The target is nicotinate-nucleotide pyrophosphorylase [carboxylating] from Thermoplasmata, an enzyme of NAD biosynthesis. The site spans helices, strands and loops, mixing hydrophobic patches with charged side chains and exposed backbone.

Target sequence: MRAPDLRPFLEEDVGDGDVTSQVFLPPGNGKAIITCESDSVVAGLEEAAGIFSIMGVKCRTFVKDGDRVSGGTVVMMCEGDLRALMTCERTALNFLMRMSGIAEMTYEISAKVHEKDPGLMIAGTRKTTPGFRYFEKKAVALGGGWPHRMGLWDMAMVKDNHIAACGGIDAALARMKDVPKGIPVEIEVLDLEEGLKAAGSGAAIIMADHFPPEECRNLREAVRRIDPSIKIEASGNITADTAADYAGCADIVSIGALTHSPKATHFSMDIE

Starting minibinder, 68 residues: MRRFRLNPFGPHFRYFDMLEDVFGDENEDIMEDFREDLEEIRDRGDPNWFEEFYERLDEFRERIRRRR

All structures and outcomes here are computed predictions, untested by experiment. Swaps are always in the binder, and each mutant is built on and compared with the reference, the best design so far.

Leu19 to Gln and Phe50 to Asp replace residues resting on target Pro184 and on a patch including Tyr134, Ala141 and Met150, respectively. Is this a gain, a loss or neutral for binding?

Result: A large predicted loss. No reliable binding pose emerges, probably because polar side chains suit these hydrophobic contacts poorly.

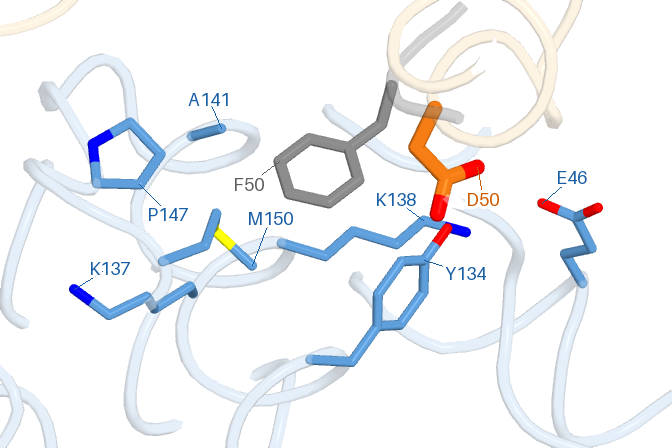
Phe50 to Asp, overlaid on the earlier pose near target Tyr134 and Met150, with the old side chain gray, the new orange and target residues blue. Only one of the repeated predictions is pictured each time, with dashes for its possible hydrogen bonds; only those that persist from model to model count as bonds in the text.

Glu55 to Ile changes a residue grazing target Met1 and Arg2, and Arg61 to Lys changes one salt-bridged to target Asp154. Is this mutant at least as good as the reference?

Result: Yes, it is predicted to match it. Lysine keeps the salt bridge and a hydrogen bond to that aspartate's backbone, which may explain the tie.

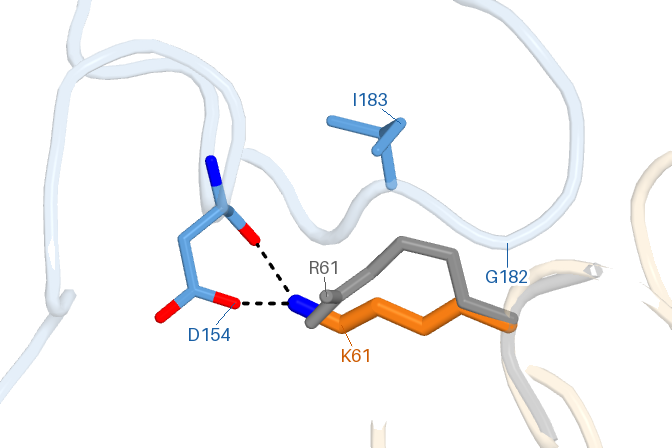
Arg61 to Lys beside target Asp154, Gly182 and Ile183.

Take Arg2 to Lys, Arg3 to Met, Phe4 to Ser and His12 to Asn. Both arginines graze target Arg68, Phe4 lies against target Arg68 and Tyr107, and His12 meets target Pro147. Do the swaps help or harm?

Result: They harm predicted binding badly, leaving no dependable pose. Losing two rings' packing is a plausible cause, though no swap is isolated.

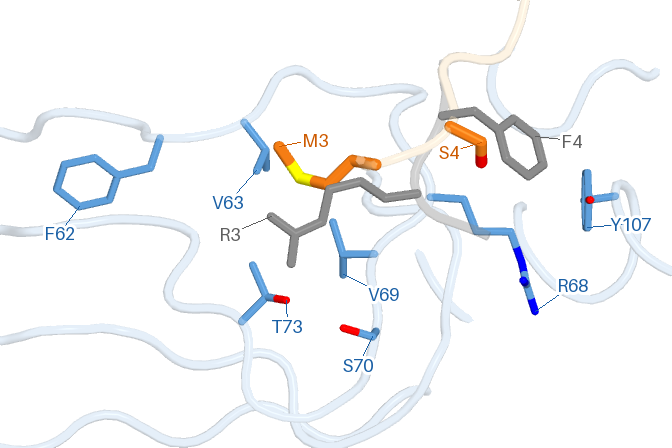
Phe4 to Ser and Arg3 to Met near target Arg68 and Tyr107.

Pro8 to Ile and Asn48 to Gly alter residues that only brush target Ala141 and Glu46, respectively. Where does this mutant stand?

Result: Ahead in predicted binding, and it becomes the reference. Ile8 settles against target Leu142. Added hydrophobic contact may help, as may glycine's freedom in the binder's loop.

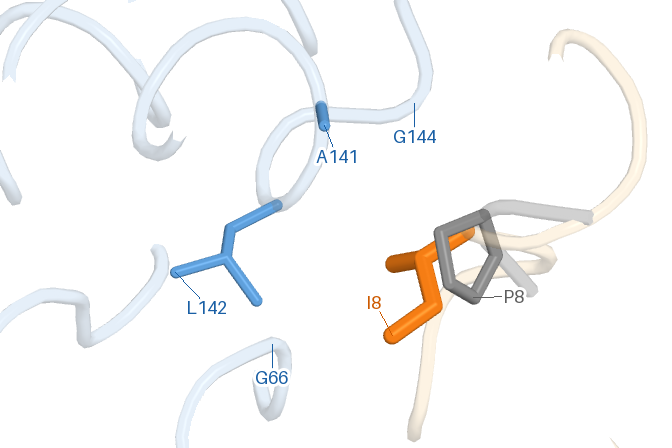
Pro8 to Ile near target Ala141 and Leu142.

His12 to Phe changes the ring on target Pro147, and Asp58 to Glu lengthens a residue hydrogen-bonded to the backbone of target Met1. Keep, cut or indifferent?

Result: Keep; predicted binding improves, and both swaps carry forward. Phe12 covers target Ala141 and Pro147, while Glu58 retains the hydrogen bond. A less polar ring probably suits that nonpolar patch, although either swap could contribute.

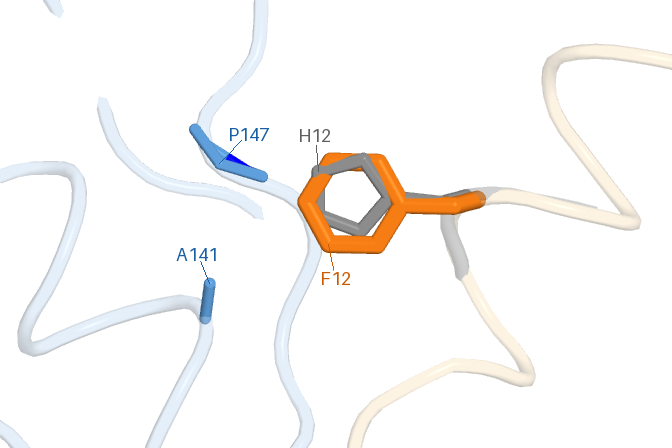
His12 to Phe beside target Ala141 and Pro147.

Trp49 to Asp replaces a ring on target Leu142, and Ile64 to Asn replaces a side chain against target Lys181 and Gly182. What affinity change is expected?

Result: A large predicted decrease, with no trustworthy pose. Helix 3 likely needs hydrophobic contact at one or both positions.

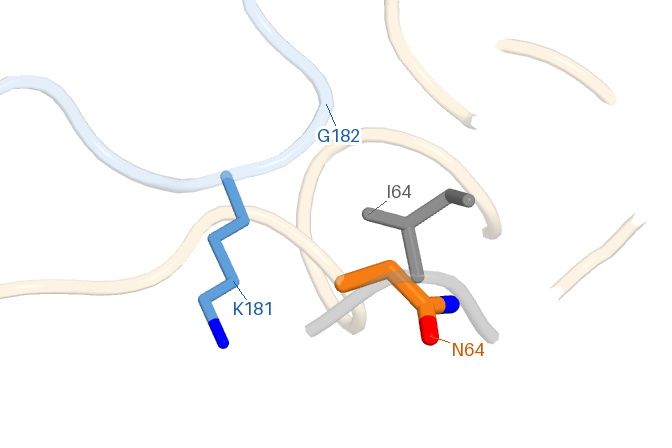
Ile64 to Asn, overlaid on the earlier pose near target Lys181 and Gly182.

Consider Met1 to Asn, Arg2 to Gln, Asp21 to Ser and Arg61 to Gln. The first two old residues skim target Ser70, Asp21 meets target Ser229, and Arg61 pairs with target Asp154. Gain, loss or neutral?

Result: Neutral, as modelled. Gln2 gains contact with target Ser70, while Ser21 scarcely reaches target Ser229. Gln61 loses the salt bridge but still hydrogen-bonds to the backbone of target Asp154 and Gly182, suggesting the charge is dispensable.

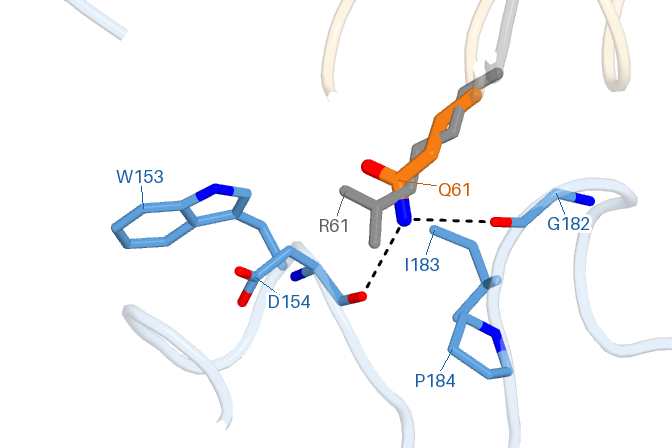
Arg61 to Gln near target Asp154 and Gly182.

Take Phe4 to Arg, Asn7 to Arg, Arg14 to Gln and Pro47 to Asp. In order, the old residues meet target Arg68 and Tyr107, graze Gly144, reach Gly119, Met121 and Asp251, and touch Glu46. Does this mutant clear the bar set by the reference?

Result: Yes, it is predicted to surpass it, and all four swaps carry forward. Arg4 forms a salt bridge with target Asp67 and a hydrogen bond to the Asp65 backbone. Arg7 bonds to the backbone of target Gly66 and Leu142 and lies against Tyr107. Gln14 keeps target Gly119 and Met121. The arginines' reach and hydrogen-bond donors plausibly outweigh placing Asp47 near the like charges of target Glu46 and Asp65.

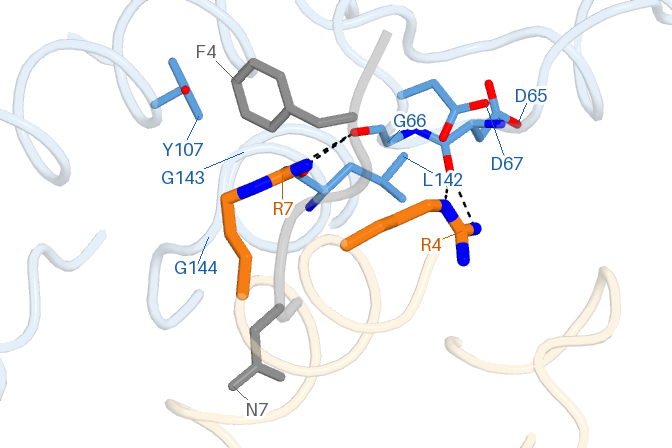
Phe4 to Arg and Asn7 to Arg near target Gly66, Asp67 and Tyr107, with the old binder overlaid on the new pose.

Met18 to Ile changes a residue nestled against target Ala204, Ile205 and Lys231, and Glu62 to Arg changes one without lasting target contact. Does the pair help or harm?

Result: It harms predicted binding greatly. Ile18 keeps only target Lys231, and Arg62 finds no steady partner. The contacts alone do not explain so large a drop.

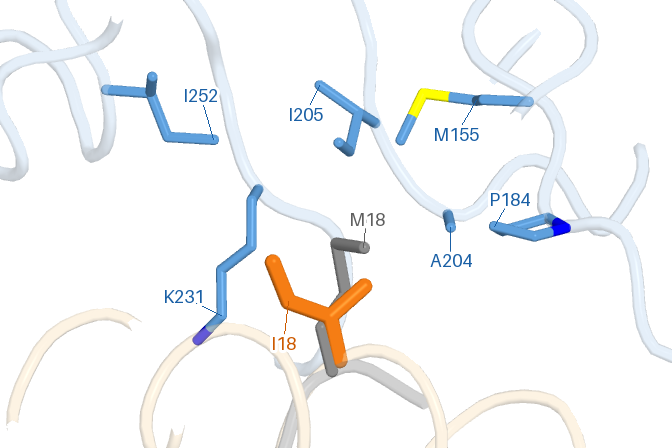
Met18 to Ile near target Ala204, Ile205 and Lys231.

Arg61 to Gln alters the partner of target Asp154 and Gly182, and Arg68 to Asn alters the binder's tip, which brushes target Lys181. Where does this mutant stand?

Result: Level with the reference in predicted binding. Asn68 leans on target Lys181, and Gln61 keeps both hydrogen bonds to the target backbone, which again seem to suffice.

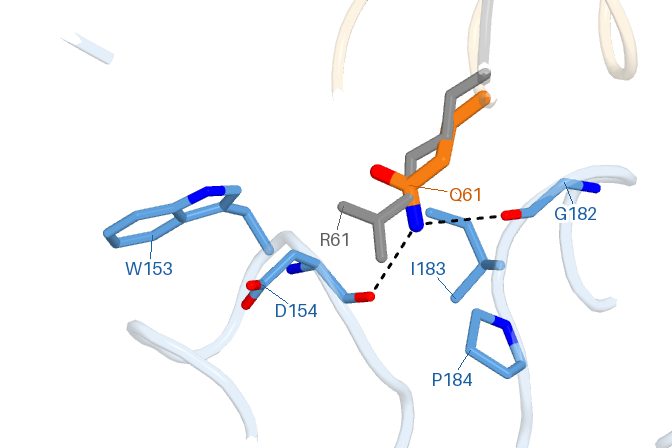
Arg61 to Gln beside target Asp154, Gly182 and Ile183.

Met18 to Ile, at the target's Ala204, Ile205 and Lys231 patch, now comes with Arg68 to Asn, at the fringe by target Lys181. Keep, cut or indifferent?

Result: Indifferent; predicted binding is flat. Ile18 again holds only target Lys231, while Asn68 meets target Lys181. The lost packing appears either tolerable or compensated.

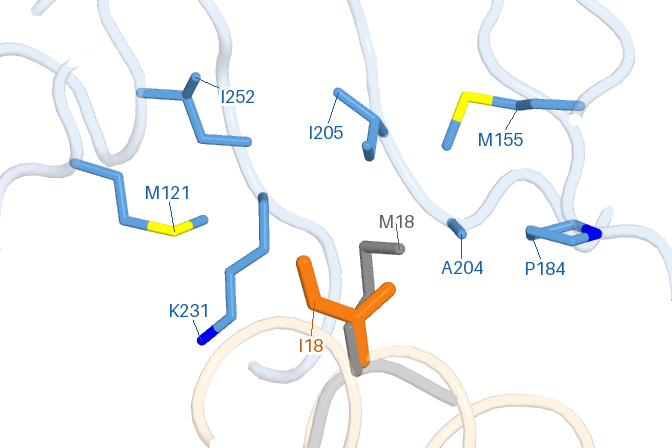
Met18 to Ile among target Pro184, Ala204, Ile205 and Lys231.

Met1 to Ser changes a residue with no stable target contact, and Met18 to Ile changes the one on target Ala204, Ile205 and Lys231. What affinity change is expected?

Result: None to speak of is predicted. Ser1 stays unengaged, and Ile18 retains target Lys231. With isoleucine tolerated twice, the earlier drop likely reflects Glu62 to Arg, alone or in that combination.

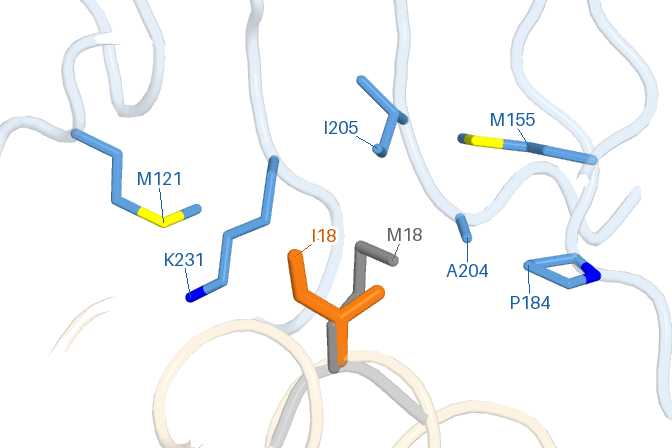
Met18 to Ile near target Met121, Ile205 and Lys231.

Consider Arg4 to Lys, Tyr15 to His, Met18 to Phe and Asp47 to Lys. The old residues' partners include target Asp67, Trp146, Ile205 and Glu46, respectively. Gain, loss or neutral?

Result: A large predicted loss. Lys4 keeps the salt bridge, His15 stays on target Trp146, Phe18 adds target Pro184, and Lys47 only skims target Glu46. Binder Tyr54 and Arg61 lose target Met1 and Gly182, respectively, hinting that helix 3 sits less well, but the responsible swap is unclear.

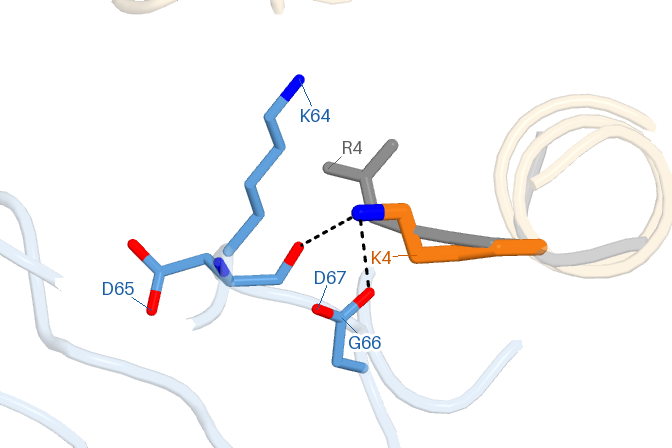
Arg4 to Lys beside target Asp65, Gly66 and Asp67.

Take Gln14 to Trp, Met18 to Trp, Glu51 to Leu and Arg68 to Lys. Gln14 and Glu51 hydrogen-bond to the target backbone at Gly119 and Ala3, Met18 sits by target Ile205, and Arg68 grazes target Lys181. Is this mutant at least as good as the reference?

Result: No, its predicted binding falls short. Trp14 adds target Trp146 and Ile252, and Trp18 adds target Pro184 and Ser229. However, both original hydrogen bonds vanish, and binder Leu19 and Arg61 lose target Pro184 and Gly182. Extra bulk may disturb the surrounding fit.

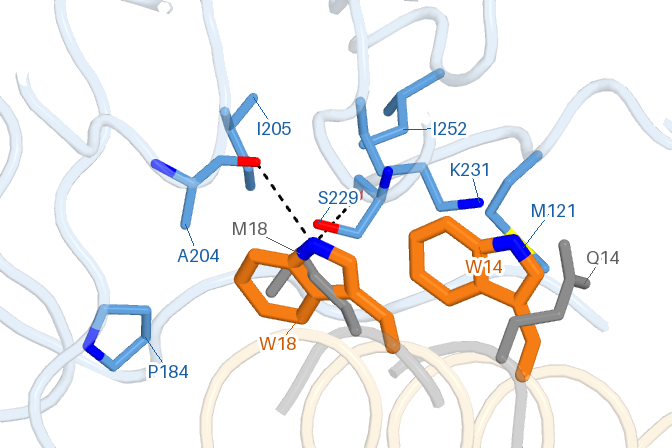
Met18 to Trp and Gln14 to Trp near target Met121, Pro184 and Ser229.

Consider Asp21 to Glu, Phe23 to Val, Phe50 to Asp and Arg65 to Glu. In order, the old residues touch target Ser229, cover Gly182 through Pro184, fill the Tyr134 patch and brush Lys181. Do the swaps help or harm?

Result: They harm predicted binding severely, and no convincing pose remains. Both mutants with Asp50 end this way, which implicates that swap without isolating it.

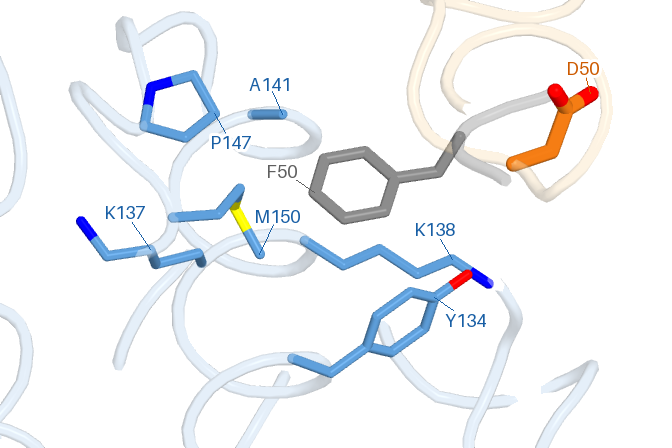
Phe50 to Asp, overlaid on the earlier pose near target Tyr134, Ala141 and Met150.

Take Arg4 to Thr, Trp49 to Phe, Tyr54 to Phe and Ile64 to Asp. The old residues' partners include target Asp67, Leu142, Met150 and Lys181, respectively. Where does this mutant stand?

Result: Far behind the reference in the prediction, without a credible pose. Losing the salt bridge and reducing hydrophobic packing could both contribute.

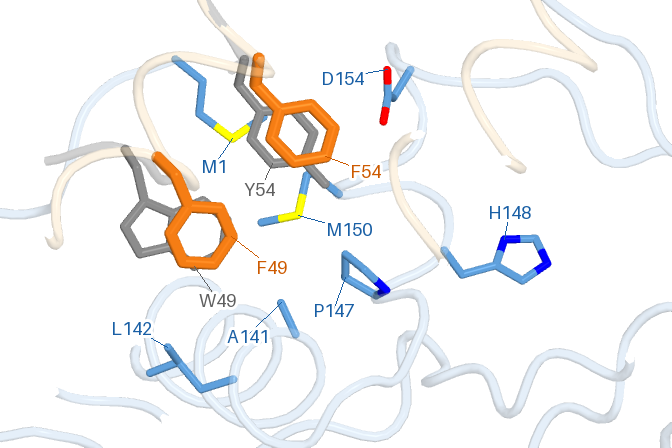
Tyr54 to Phe and Trp49 to Phe near target Met1, Leu142 and Met150.

The best design, predicted to bind far better than the start, carries Phe4 to Arg, Asn7 to Arg, Pro8 to Ile, His12 to Phe, Arg14 to Gln, Pro47 to Asp, Asn48 to Gly and Asp58 to Glu.

Final sequence: MRRRRLRIFGPFFQYFDMLEDVFGDENEDIMEDFREDLEEIRDRGDDGWFEEFYERLEEFRERIRRRR

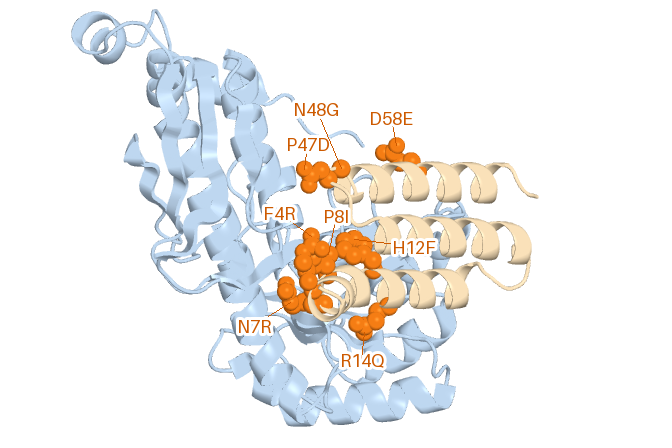
The final complex, with the target pale blue, the binder pale orange and side chains that differ from the start as orange spheres.

Because swaps come in groups, single-position preferences are inferences. On binder helix 1, the predictions favor arginines at 4 and 7 to reach target Asp67 and nearby backbone, and hydrophobic residues at 8 and 12 against target Ala141, Leu142 and Pro147. They also favor retaining binder Tyr15, Leu19 and Phe23, with methionine or isoleucine at 18.

On helix 3, they favor aromatic Trp49 and Phe50, hydrophobic Ile64, and a hydrogen-bond donor at 61, charged or not. They argue against small polar or acidic residues at 49, 50 and 64, bulky rings at 18, arginine at 62, and trading the hydrogen bonds at 14 and 51 for more hydrophobic surface.